The target is acyl-[acyl-carrier-protein]--UDP-N-acetylglucosamine O-acyltransferase (LpxA) from Pseudomonas paraeruginosa, an enzyme that catalyses the first step of lipid A biosynthesis. The sequence used here may be only one domain of it.

Target sequence: MSLIDPRAIIDPSARLAADVQVGPWSIVGAEVEIGEGTVIGPHVVLKGPTKIGKHNRIYQFSSVGEDTPDLKYKGEPTRLVIGDHNVIREGVTIHRGTVQDRAETTIGDHNLIMAYAHIGHDSVIGNHCILVNNTALAGHVHVDDWAILSGYTLVHQYCRIGAHSFSGMGSAIGKDVPAYVTVFGNPAEARSMNFEGMRRRGFSSEAIHALRRAYKVVYRQGHTVEEALAELAESAAQFPEVAVFRDSIQSATRGITR

The binder is a minibinder of 89 residues, and its contacts come mostly from its second and third helices and the loop between them.

Starting binder sequence: GRDRDRDRDRERDERYRRMFNAMFDYLEKEADEVGKRKNKDPKLFKKLKDAIKYNKLSVDEDDEYYPDDVFNLREAYREALGMLKKLQQ

Here is the predicted structure of the unmutated complex.
Amino acid sequence: MSLIDPRAIIDPSARLAADVQVGPWSIVGAEVEIGEGTVIGPHVVLKGPTKIGKHNRIYQFSSVGEDTPDLKYKGEPTRLVIGDHNVIREGVTIHRGTVQDRAETTIGDHNLIMAYAHIGHDSVIGNHCILVNNTALAGHVHVDDWAILSGYTLVHQYCRIGAHSFSGMGSAIGKDVPAYVTVFGNPAEARSMNFEGMRRRGFSSEAIHALRRAYKVVYRQGHTVEEALAELAESAAQFPEVAVFRDSIQSATRGITR
Amino acid sequence: GRDRDRDRDRERDERYRRMFNAMFDYLEKEADEVGKRKNKDPKLFKKLKDAIKYNKLSVDEDDEYYPDDVFNLREAYREALGMLKKLQQ
Repeated sequence: MSLIDPRAIIDPSARLAADVQVGPWSIVGAEVEIGEGTVIGPHVVLKGPTKIGKHNRIYQFSSVGEDTPDLKYKGEPTRLVIGDHNVIREGVTIHRGTVQDRAETTIGDHNLIMAYAHIGHDSVIGNHCILVNNTALAGHVHVDDWAILSGYTLVHQYCRIGAHSFSGMGSAIGKDVPAYVTVFGNPAEARSMNFEGMRRRGFSSEAIHALRRAYKVVYRQGHTVEEALAELAESAAQFPEVAVFRDSIQSATRGITR
Repeated sequence: GRDRDRDRDRERDERYRRMFNAMFDYLEKEADEVGKRKNKDPKLFKKLKDAIKYNKLSVDEDDEYYPDDVFNLREAYREALGMLKKLQQ
């Protein structure tokens, strides 16, 4: 049995590592690179310029590396870069970047991108993220490590989704989500922190408690963002985890989700 | 109206505070008994003691018990109880 099904169409300029598998009726376009151990299912369309790393699994009906539908796009050879150990389930769409921003869409390592999710142009996904079914990222969205976007989450363009954050099913996110914060609803509102995720990642009870206090400073004590950031300075100096939380609020460009 | 809603909220929050205090007090008493024995897993025992300490602080510091706070404290209790049971084997 051939590693590359004879019904697949592989562009002569594509570069596939020797052990890459490609299922029937898949198309691997020009300027696509695929690293060792990666498995491409049937009915997948890969378009370049795109680099896909090692040990990824890409399921049927995915469209990976297509150019953006943005009307300002003029055919520029913008890129998609996907790291290692990602699982990209069926029907996922991932667009390349635009010259108006980074010219690149980036996905890191160990991510699970579930069925029918959309990753818009110039988005940056870190590591160990989970995007559950039908999550849609508009362009220029940043998703930091360990974030979980539950099914049917909608993320407005230019939003930043903080590390270890969690969104509930059906959330519509219009503002930045700070690290560790749990949000729900349409429009999305902050509810708590992702304490379960912290425990699973082995955070000390002291650090978790410090984060619980930090959340209250920002969300439950009537402070402005400026006042909350000042209040958190000492705790952030003591706890790196609080520093990550504080920094995610300080760097917010669309305001924070409340 | 509004006074009745506040009284109901206060009574509910106080019931949760009593419940969680009782739950973590139980864990503390059991952990103290484990501490009197030869400890085969000092790292796990420290994790248990820290979990009890910091969750008791959270219970004491909360004036209101939002639904997510209640859920998170219950899960913290279950995790600490699991640690205690391992140490009691």

The site lies mainly on helices of the target and is rich in positive charge: Arg199, Arg212, Arg213, Lys216 and Arg220 all take part. Around them are Phe195, Ser205, Glu206 and His209, with Arg191 and Ser192 on a strand. The starting binder meets this surface with tyrosines and many acidic side chains. The structures and binding changes described here are a computational model's predictions, not observations.

Each variant is compared with the current lead, which at first is the starting design.

## Asparagine 55 and glutamate 79

The substitutions are asparagine 55 to threonine, on helix 2, and glutamate 79 to aspartate, on helix 3. The variant is expected to bind about as well as the current lead, which stays in place. Position 55 has no steady contact with the target before or after. Glu79 packs against the target's Arg199 and forms a salt bridge with it; Asp79 keeps the packing only, perhaps because its side chain is shorter. Elsewhere, the binder's Asp68 gains a salt bridge with the target's Arg191.

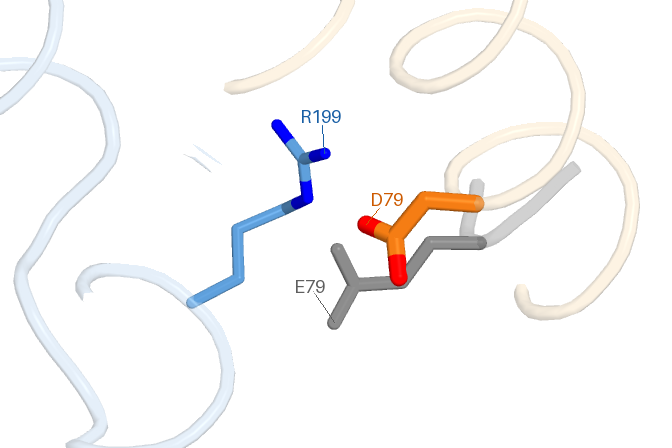
Glutamate 79 to aspartate beside the target's Arg199, with the old side chain in gray, the new one in orange and the target's residue in blue. Dashes in these pictures mark polar contacts in a single prediction; the text follows the consensus of the predictions, so the two can differ.

## Tyrosine 54 and aspartate 68

Here tyrosine 54 becomes leucine on helix 2, and aspartate 68 becomes leucine at helix 3. By the score this variant is far inferior, and the current lead is kept. In the lead, Tyr54 lies against the target's Ser205, Glu206 and His209 and hydrogen-bonds to Glu206, while Asp68 rests on Arg191 and Ser192. The model cannot place the variant reliably, so its new contacts can't be read. Leucine has neither an aromatic ring nor a polar group, which may suit this site poorly, but the two losses can't be separated.

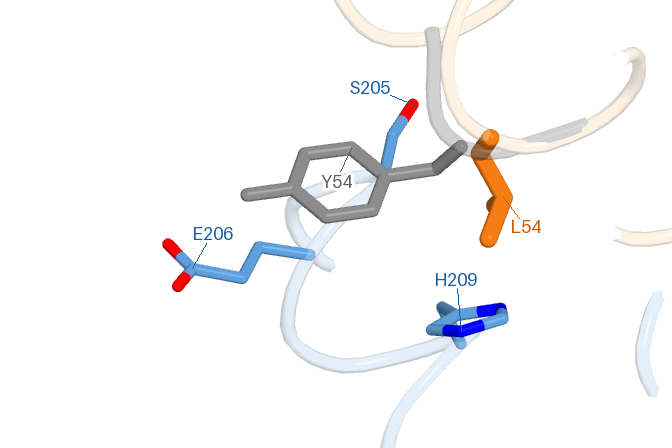
Tyrosine 54 to leucine, laid onto the earlier design's pose, near the target's Ser205, Glu206 and His209.

## Leucine 57 and aspartate 68

The pair is leucine 57 to valine, on helix 2, and aspartate 68 to threonine. The variant is expected to be a much weaker binder, so the lead does not change. Leu57 makes only slight contact with the target's His209; Asp68 sits against Arg191 and Ser192. Threonine is polar but uncharged, so a lost negative charge near Arg191 is a possible cause. The variant has no trustworthy pose to test that, and the change at 57 came with it.

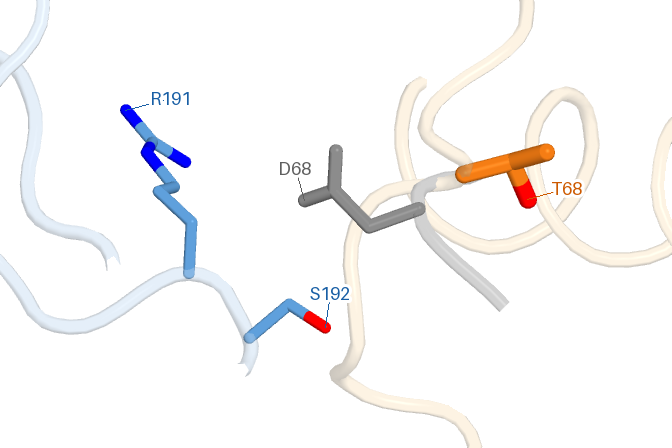
Aspartate 68 to threonine, near the target's Arg191 and Ser192.

## Glutamate 61 and tyrosine 66

Glutamate 61, on helix 2, becomes alanine, and tyrosine 66, in the loop after it, becomes histidine. Far inferior by the score, this variant is set aside. Glu61 hydrogen-bonds to the target's His209 and pairs with Arg213, and Tyr66 packs against Arg220. Alanine can do neither of Glu61's jobs, which is a likely part of the drop. How much the histidine adds is unknown, since the model has no confidence in the variant's placement.

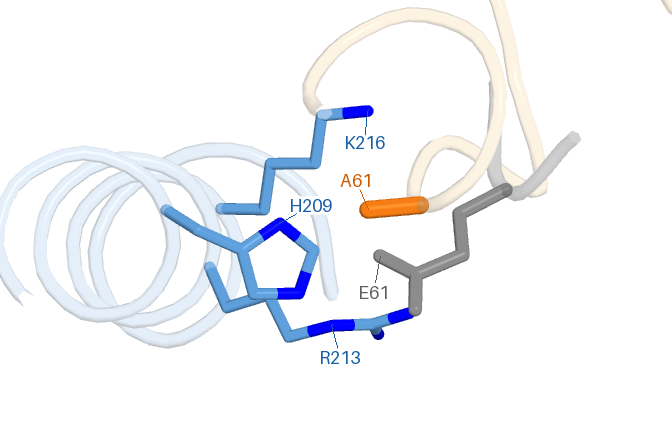
Glutamate 61 to alanine, near the target's His209, Arg213 and Lys216.

## Tyrosine 54 and aspartate 69

This variant carries tyrosine 54 to phenylalanine and aspartate 69, on helix 3, to asparagine. It is expected to bind much more weakly, and the lead stands. Phenylalanine keeps the ring of Tyr54 but lacks the hydroxyl, so the hydrogen bond to the target's Glu206 can't be made in the same way. Asparagine is neutral, whereas Asp69 forms salt bridges with Arg212 and Arg220. Either loss could matter; without a dependable pose, the model doesn't say which.

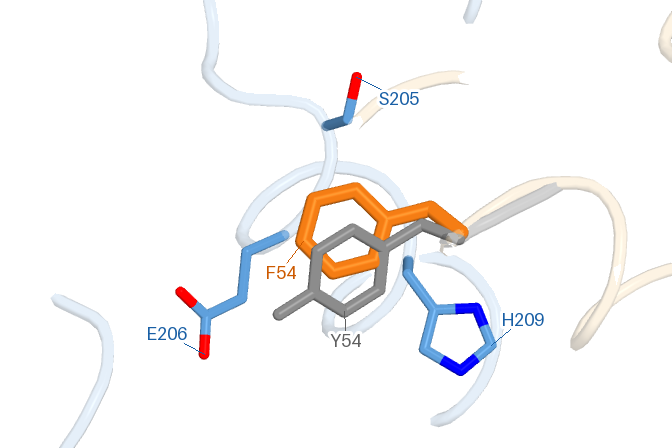
Tyrosine 54 to phenylalanine, laid onto the earlier design's pose, near the target's Ser205, Glu206 and His209.

## Serine 58 and tyrosine 66

Serine 58, on helix 2, changes to aspartate, and tyrosine 66 to leucine. The result is inferior by the score, and the current lead remains. Asp58 keeps the hydrogen bond to the target's His209 and adds a salt bridge with Arg212, yet Leu66 no longer holds Arg220. The binder also shifts: Glu61 loses its hydrogen bond to His209, Asp62 its salt bridge with Lys216, and Asp69 its salt bridge with Arg220. One new charge pair probably does not repay these losses.

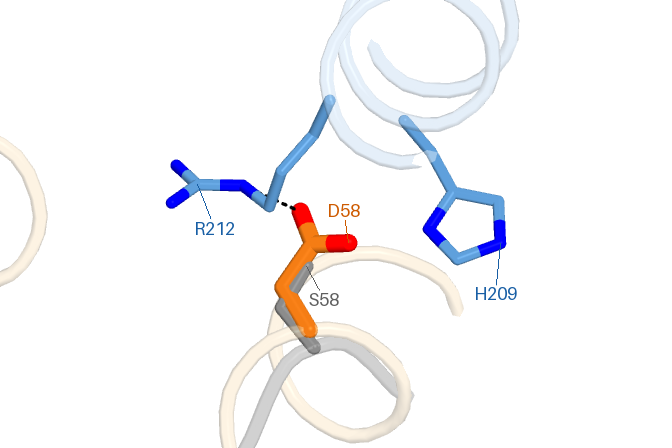
Serine 58 to aspartate, near the target's His209 and Arg212.

## Leucine 57 and glutamate 61

Two neighbours on helix 2 change: leucine 57 to phenylalanine and glutamate 61 to glycine. The model expects a far weaker binder, and the substitutions are not kept. Glycine has no side chain to replace Glu61's hydrogen bond to the target's His209 or its salt bridge with Arg213, a plausible reason for the fall. Leu57 only grazes His209, and whether the larger phenylalanine does harm of its own is unclear, because the variant's pose is unreliable.

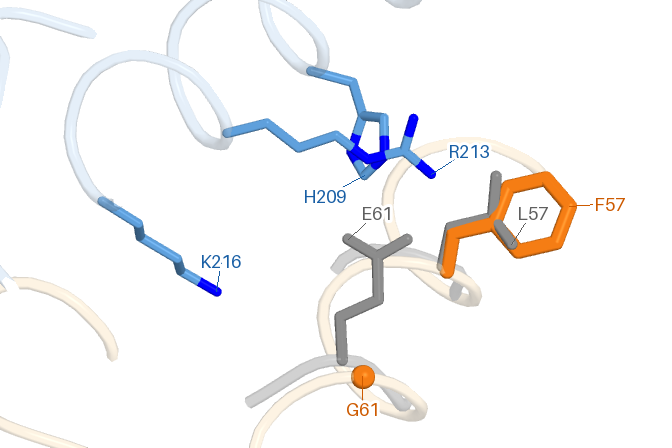
Glutamate 61 to glycine and leucine 57 to phenylalanine, laid onto the earlier design's pose, near the target's His209, Arg213 and Lys216.

## Leucine 57 alone

The single substitution is leucine 57 to lysine. This variant is inferior by the score, and the lead is unchanged. Lys57 actually touches the target more than Leu57 did, packing against His209 where leucine made slight contact. More contact is therefore not enough here. A likely reason is that lysine brings positive charge to a surface that already has plenty.

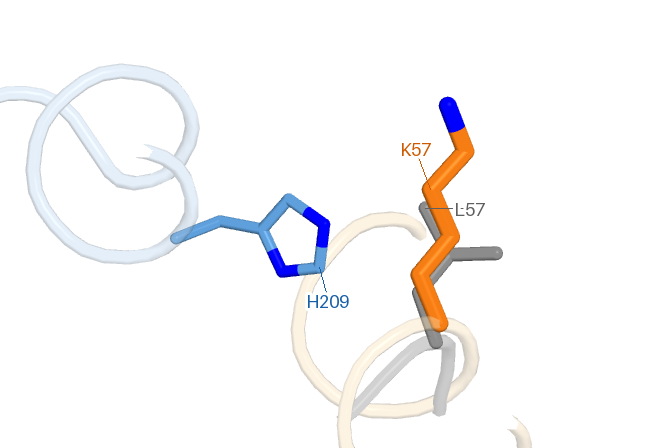
Leucine 57 to lysine, near the target's His209.

## Glutamate 64

In the loop between helices 2 and 3, glutamate 64 becomes lysine. The variant is superior by the score and becomes the current lead. Neither side chain has a steady contact with the target, and no other contact is seen to change. The substitution stands alone, so the predicted gain belongs to it, but the contacts do not explain it.

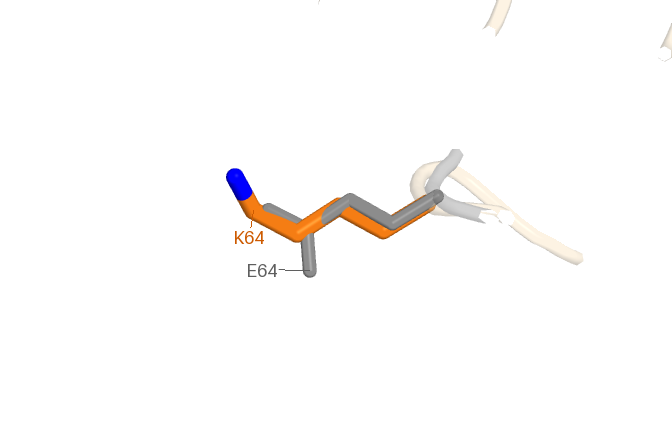
Glutamate 64 to lysine, with no target residue close enough to be drawn.

## Leucine 73 and alanine 76

On helix 3, leucine 73 becomes tryptophan and alanine 76 becomes proline. The variant is expected to be a much weaker binder, so the lead with Lys64 stays. Both original residues have only marginal contact, Leu73 with the target's Arg212 and Ala76 with Arg199. Proline tends to disrupt a helix, which may explain the loss of a confident pose. The bulky tryptophan can't be ruled out as a cause.

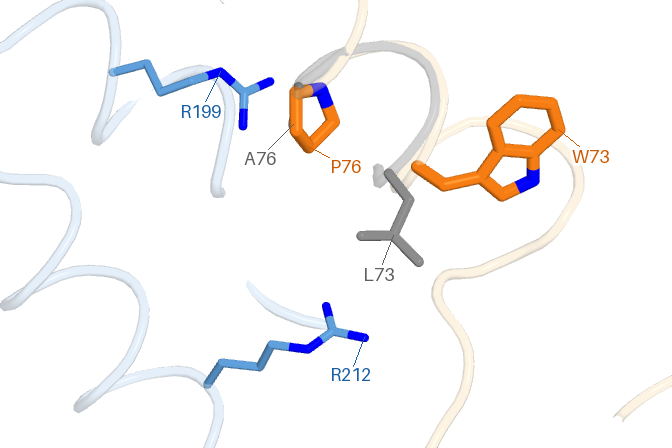
Leucine 73 to tryptophan and alanine 76 to proline, laid onto the earlier design's pose, near the target's Arg199 and Arg212.

## Alanine 51 and tyrosine 66

Alanine 51, on helix 2, changes to methionine, together with tyrosine 66 to leucine. By the score the variant is far inferior, and it is dropped. Ala51 is small and lightly touches the target's Ser205; Tyr66 packs against Arg220. Leucine gives up the aromatic ring that could lie against the arginine, while methionine adds bulk at position 51. The model offers no firm pose, so the blame can't be divided.

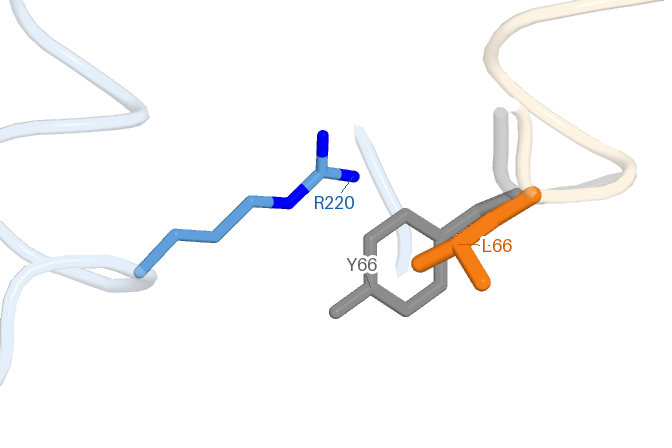
Tyrosine 66 to leucine, laid onto the earlier design's pose, near the target's Arg220.

## Asparagine 72 and glutamate 79

Both substitutions are on helix 3: asparagine 72 to aspartate and glutamate 79 to aspartate. This pair is expected to make a stronger binder and is carried forward as the new lead. Asp72 keeps what Asn72 had, a hydrogen bond to the target's Ser192 and packing on Phe195. Asp79 still packs on Arg199 but loses the salt bridge. Ser58 and Asp62 also lose contacts with Arg212, and Asp68 loses Ser192. The listed contacts thus don't account for the gain, though added negative charge near so many arginines may help.

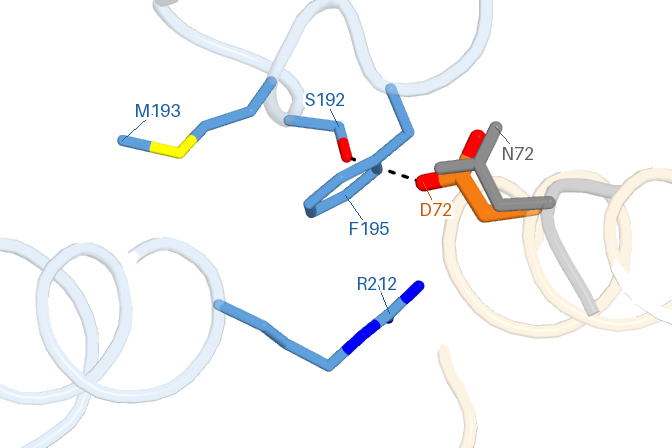
Asparagine 72 to aspartate, near the target's Ser192, Met193, Phe195 and Arg212.

## Serine 58 and glutamate 75

The variant combines serine 58 to aspartate with glutamate 75 to alanine, on helix 3. It is inferior by the score, leaving the lead in place. Asp58 retains the hydrogen bond to the target's His209, packs on His209 and Arg212, and gains a salt bridge with Arg213. Position 75 hardly meets Arg199 in either form. The richer contacts at 58 do not explain the drop, and the loss of Glu75's charge may contribute.

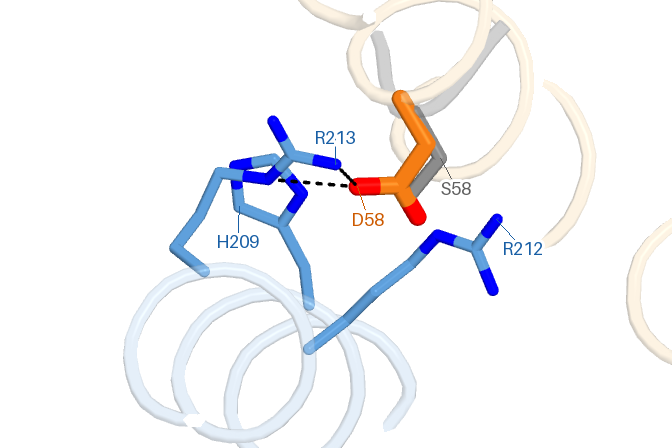
Serine 58 to aspartate, near the target's His209, Arg212 and Arg213.

## Serine 58 alone

Now serine 58 to aspartate is made by itself. The variant is expected to bind far more weakly, and the lead keeps its serine. The whole binder moves in the model, and Asp58 has no steady contact, whereas Ser58 hydrogen-bonds to the target's His209. With no second substitution, the predicted loss belongs to this one. Why the pose moves is not clear from the contacts.

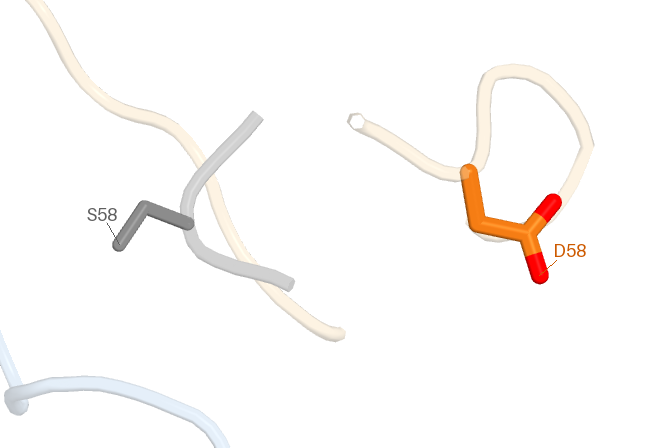
Serine 58 to aspartate, with the old binder laid onto the new pose and no target residue close enough to be drawn.

## Alanine 76 and aspartate 79

Alanine 76 becomes tyrosine, and aspartate 79 returns to glutamate. Far inferior by the score, the variant is not carried forward. Tyr76 packs on the target's Arg199 and Ile208, where Ala76 made only light contact with Arg199, and Glu79 packs on Arg199 as Asp79 did. Asp69 gains a salt bridge with Arg212, but Asp68 loses its packing on Arg191. The bulk of Tyr76 may force an unfavorable fit, though the contacts alone don't show it.

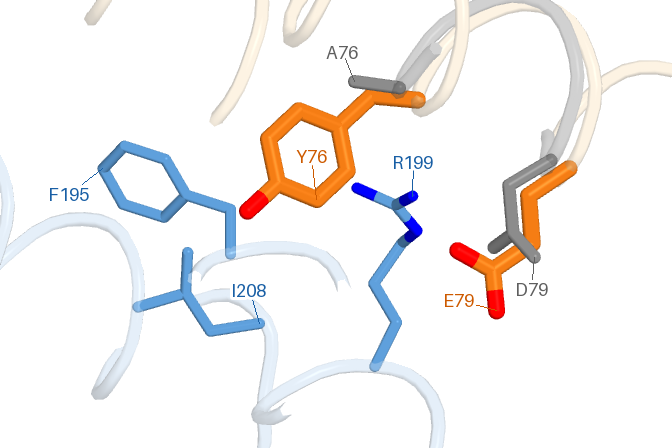
Alanine 76 to tyrosine and aspartate 79 to glutamate, near the target's Phe195, Arg199 and Ile208.

## Aspartate 50 and aspartate 68

Aspartate 50, on helix 2, becomes methionine, and aspartate 68 becomes leucine. The model expects a much weaker binder, and the lead is retained. Asp50 makes slight contact with the target's Ser205, and Asp68 packs on Arg191. Two negative charges are lost at once beside a positively charged site, a reasonable suspect, but the variant's position is too uncertain to show what replaces them.

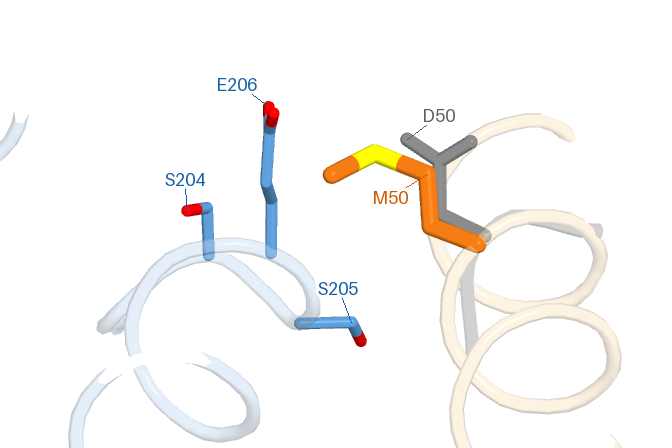
Aspartate 50 to methionine, laid onto the earlier design's pose, near the target's Ser204, Ser205 and Glu206.

## Asparagine 39 and leucine 73

Asparagine 39, in a loop, becomes aspartate, and leucine 73, on helix 3, becomes tyrosine. The variant is superior by the score and takes over as the lead. Position 39 has no steady contact in either form. Leu73 had none in the previous lead, while Tyr73 packs on the target's Arg212, a partner well suited to an aromatic ring. Asp72 exchanges its hydrogen bond with Ser192 for salt bridges with Arg199 and Arg212. These contacts fit the predicted gain, but the share due to Asp39 is unknown.

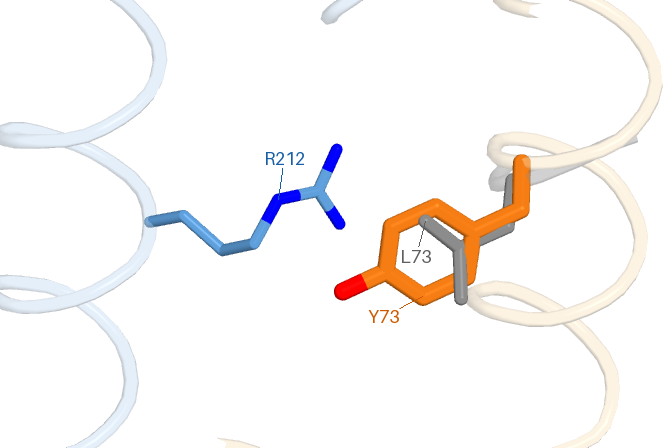
Leucine 73 to tyrosine, near the target's Arg212.

## The best design

The last variant is the overall best, and it is predicted to bind far more strongly than the starting design. It carries Asp39, Lys64, Asp72, Tyr73 and Asp79.

Final binder sequence: GRDRDRDRDRERDERYRRMFNAMFDYLEKEADEVGKRKDKDPKLFKKLKDAIKYNKLSVDEDDKYYPDDVFDYREAYRDALGMLKKLQQ

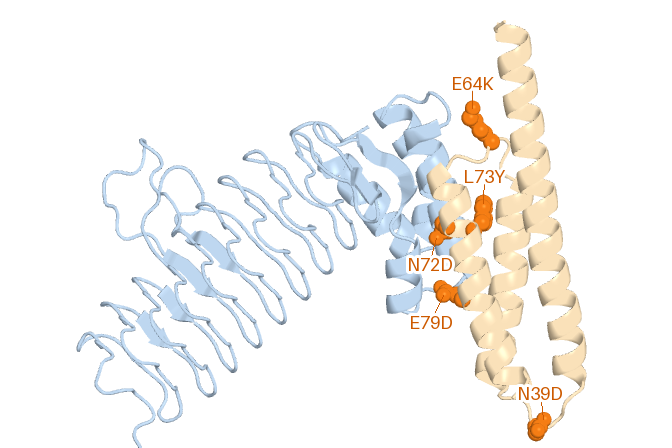
The whole final complex, with the target in pale blue, the binder in pale orange and the side chains that differ from the start as orange spheres.

## What this target wants from a binder

The predictions favor acidic side chains facing the target's arginines and lysine. In the final model, Glu61 pairs with Arg213, Asp62 with Lys216, and Asp72 with Arg199 and Arg212, while Asp68 and Asp79 pack on Arg191 and Arg199. Every variant that neutralizes 61, 68 or 69 is predicted to be much weaker, though always alongside another substitution. At 79, aspartate and glutamate are both tolerable as far as the trials show.

They also favor tyrosine at three places: 54 against Ser205, Glu206 and His209, 66 against Arg220, and 73 against Arg212. Replacements at 54 and 66 all score worse, again in pairs. Position 51 is best left small, where the backbone of Ala51 hydrogen-bonds to Ser205.

Negative charge is not welcome everywhere. Serine is preferred at 58, where it hydrogen-bonds to His209; aspartate scores worse in all three trials, including the one where it stands alone. Lysine is disfavored at 57, yet helps at 64, away from the target. Proline or tyrosine at 76 is best avoided, with the caution that neither was tried alone. Above all, a new contact is not a predicted gain in itself: several variants add contacts and still score worse.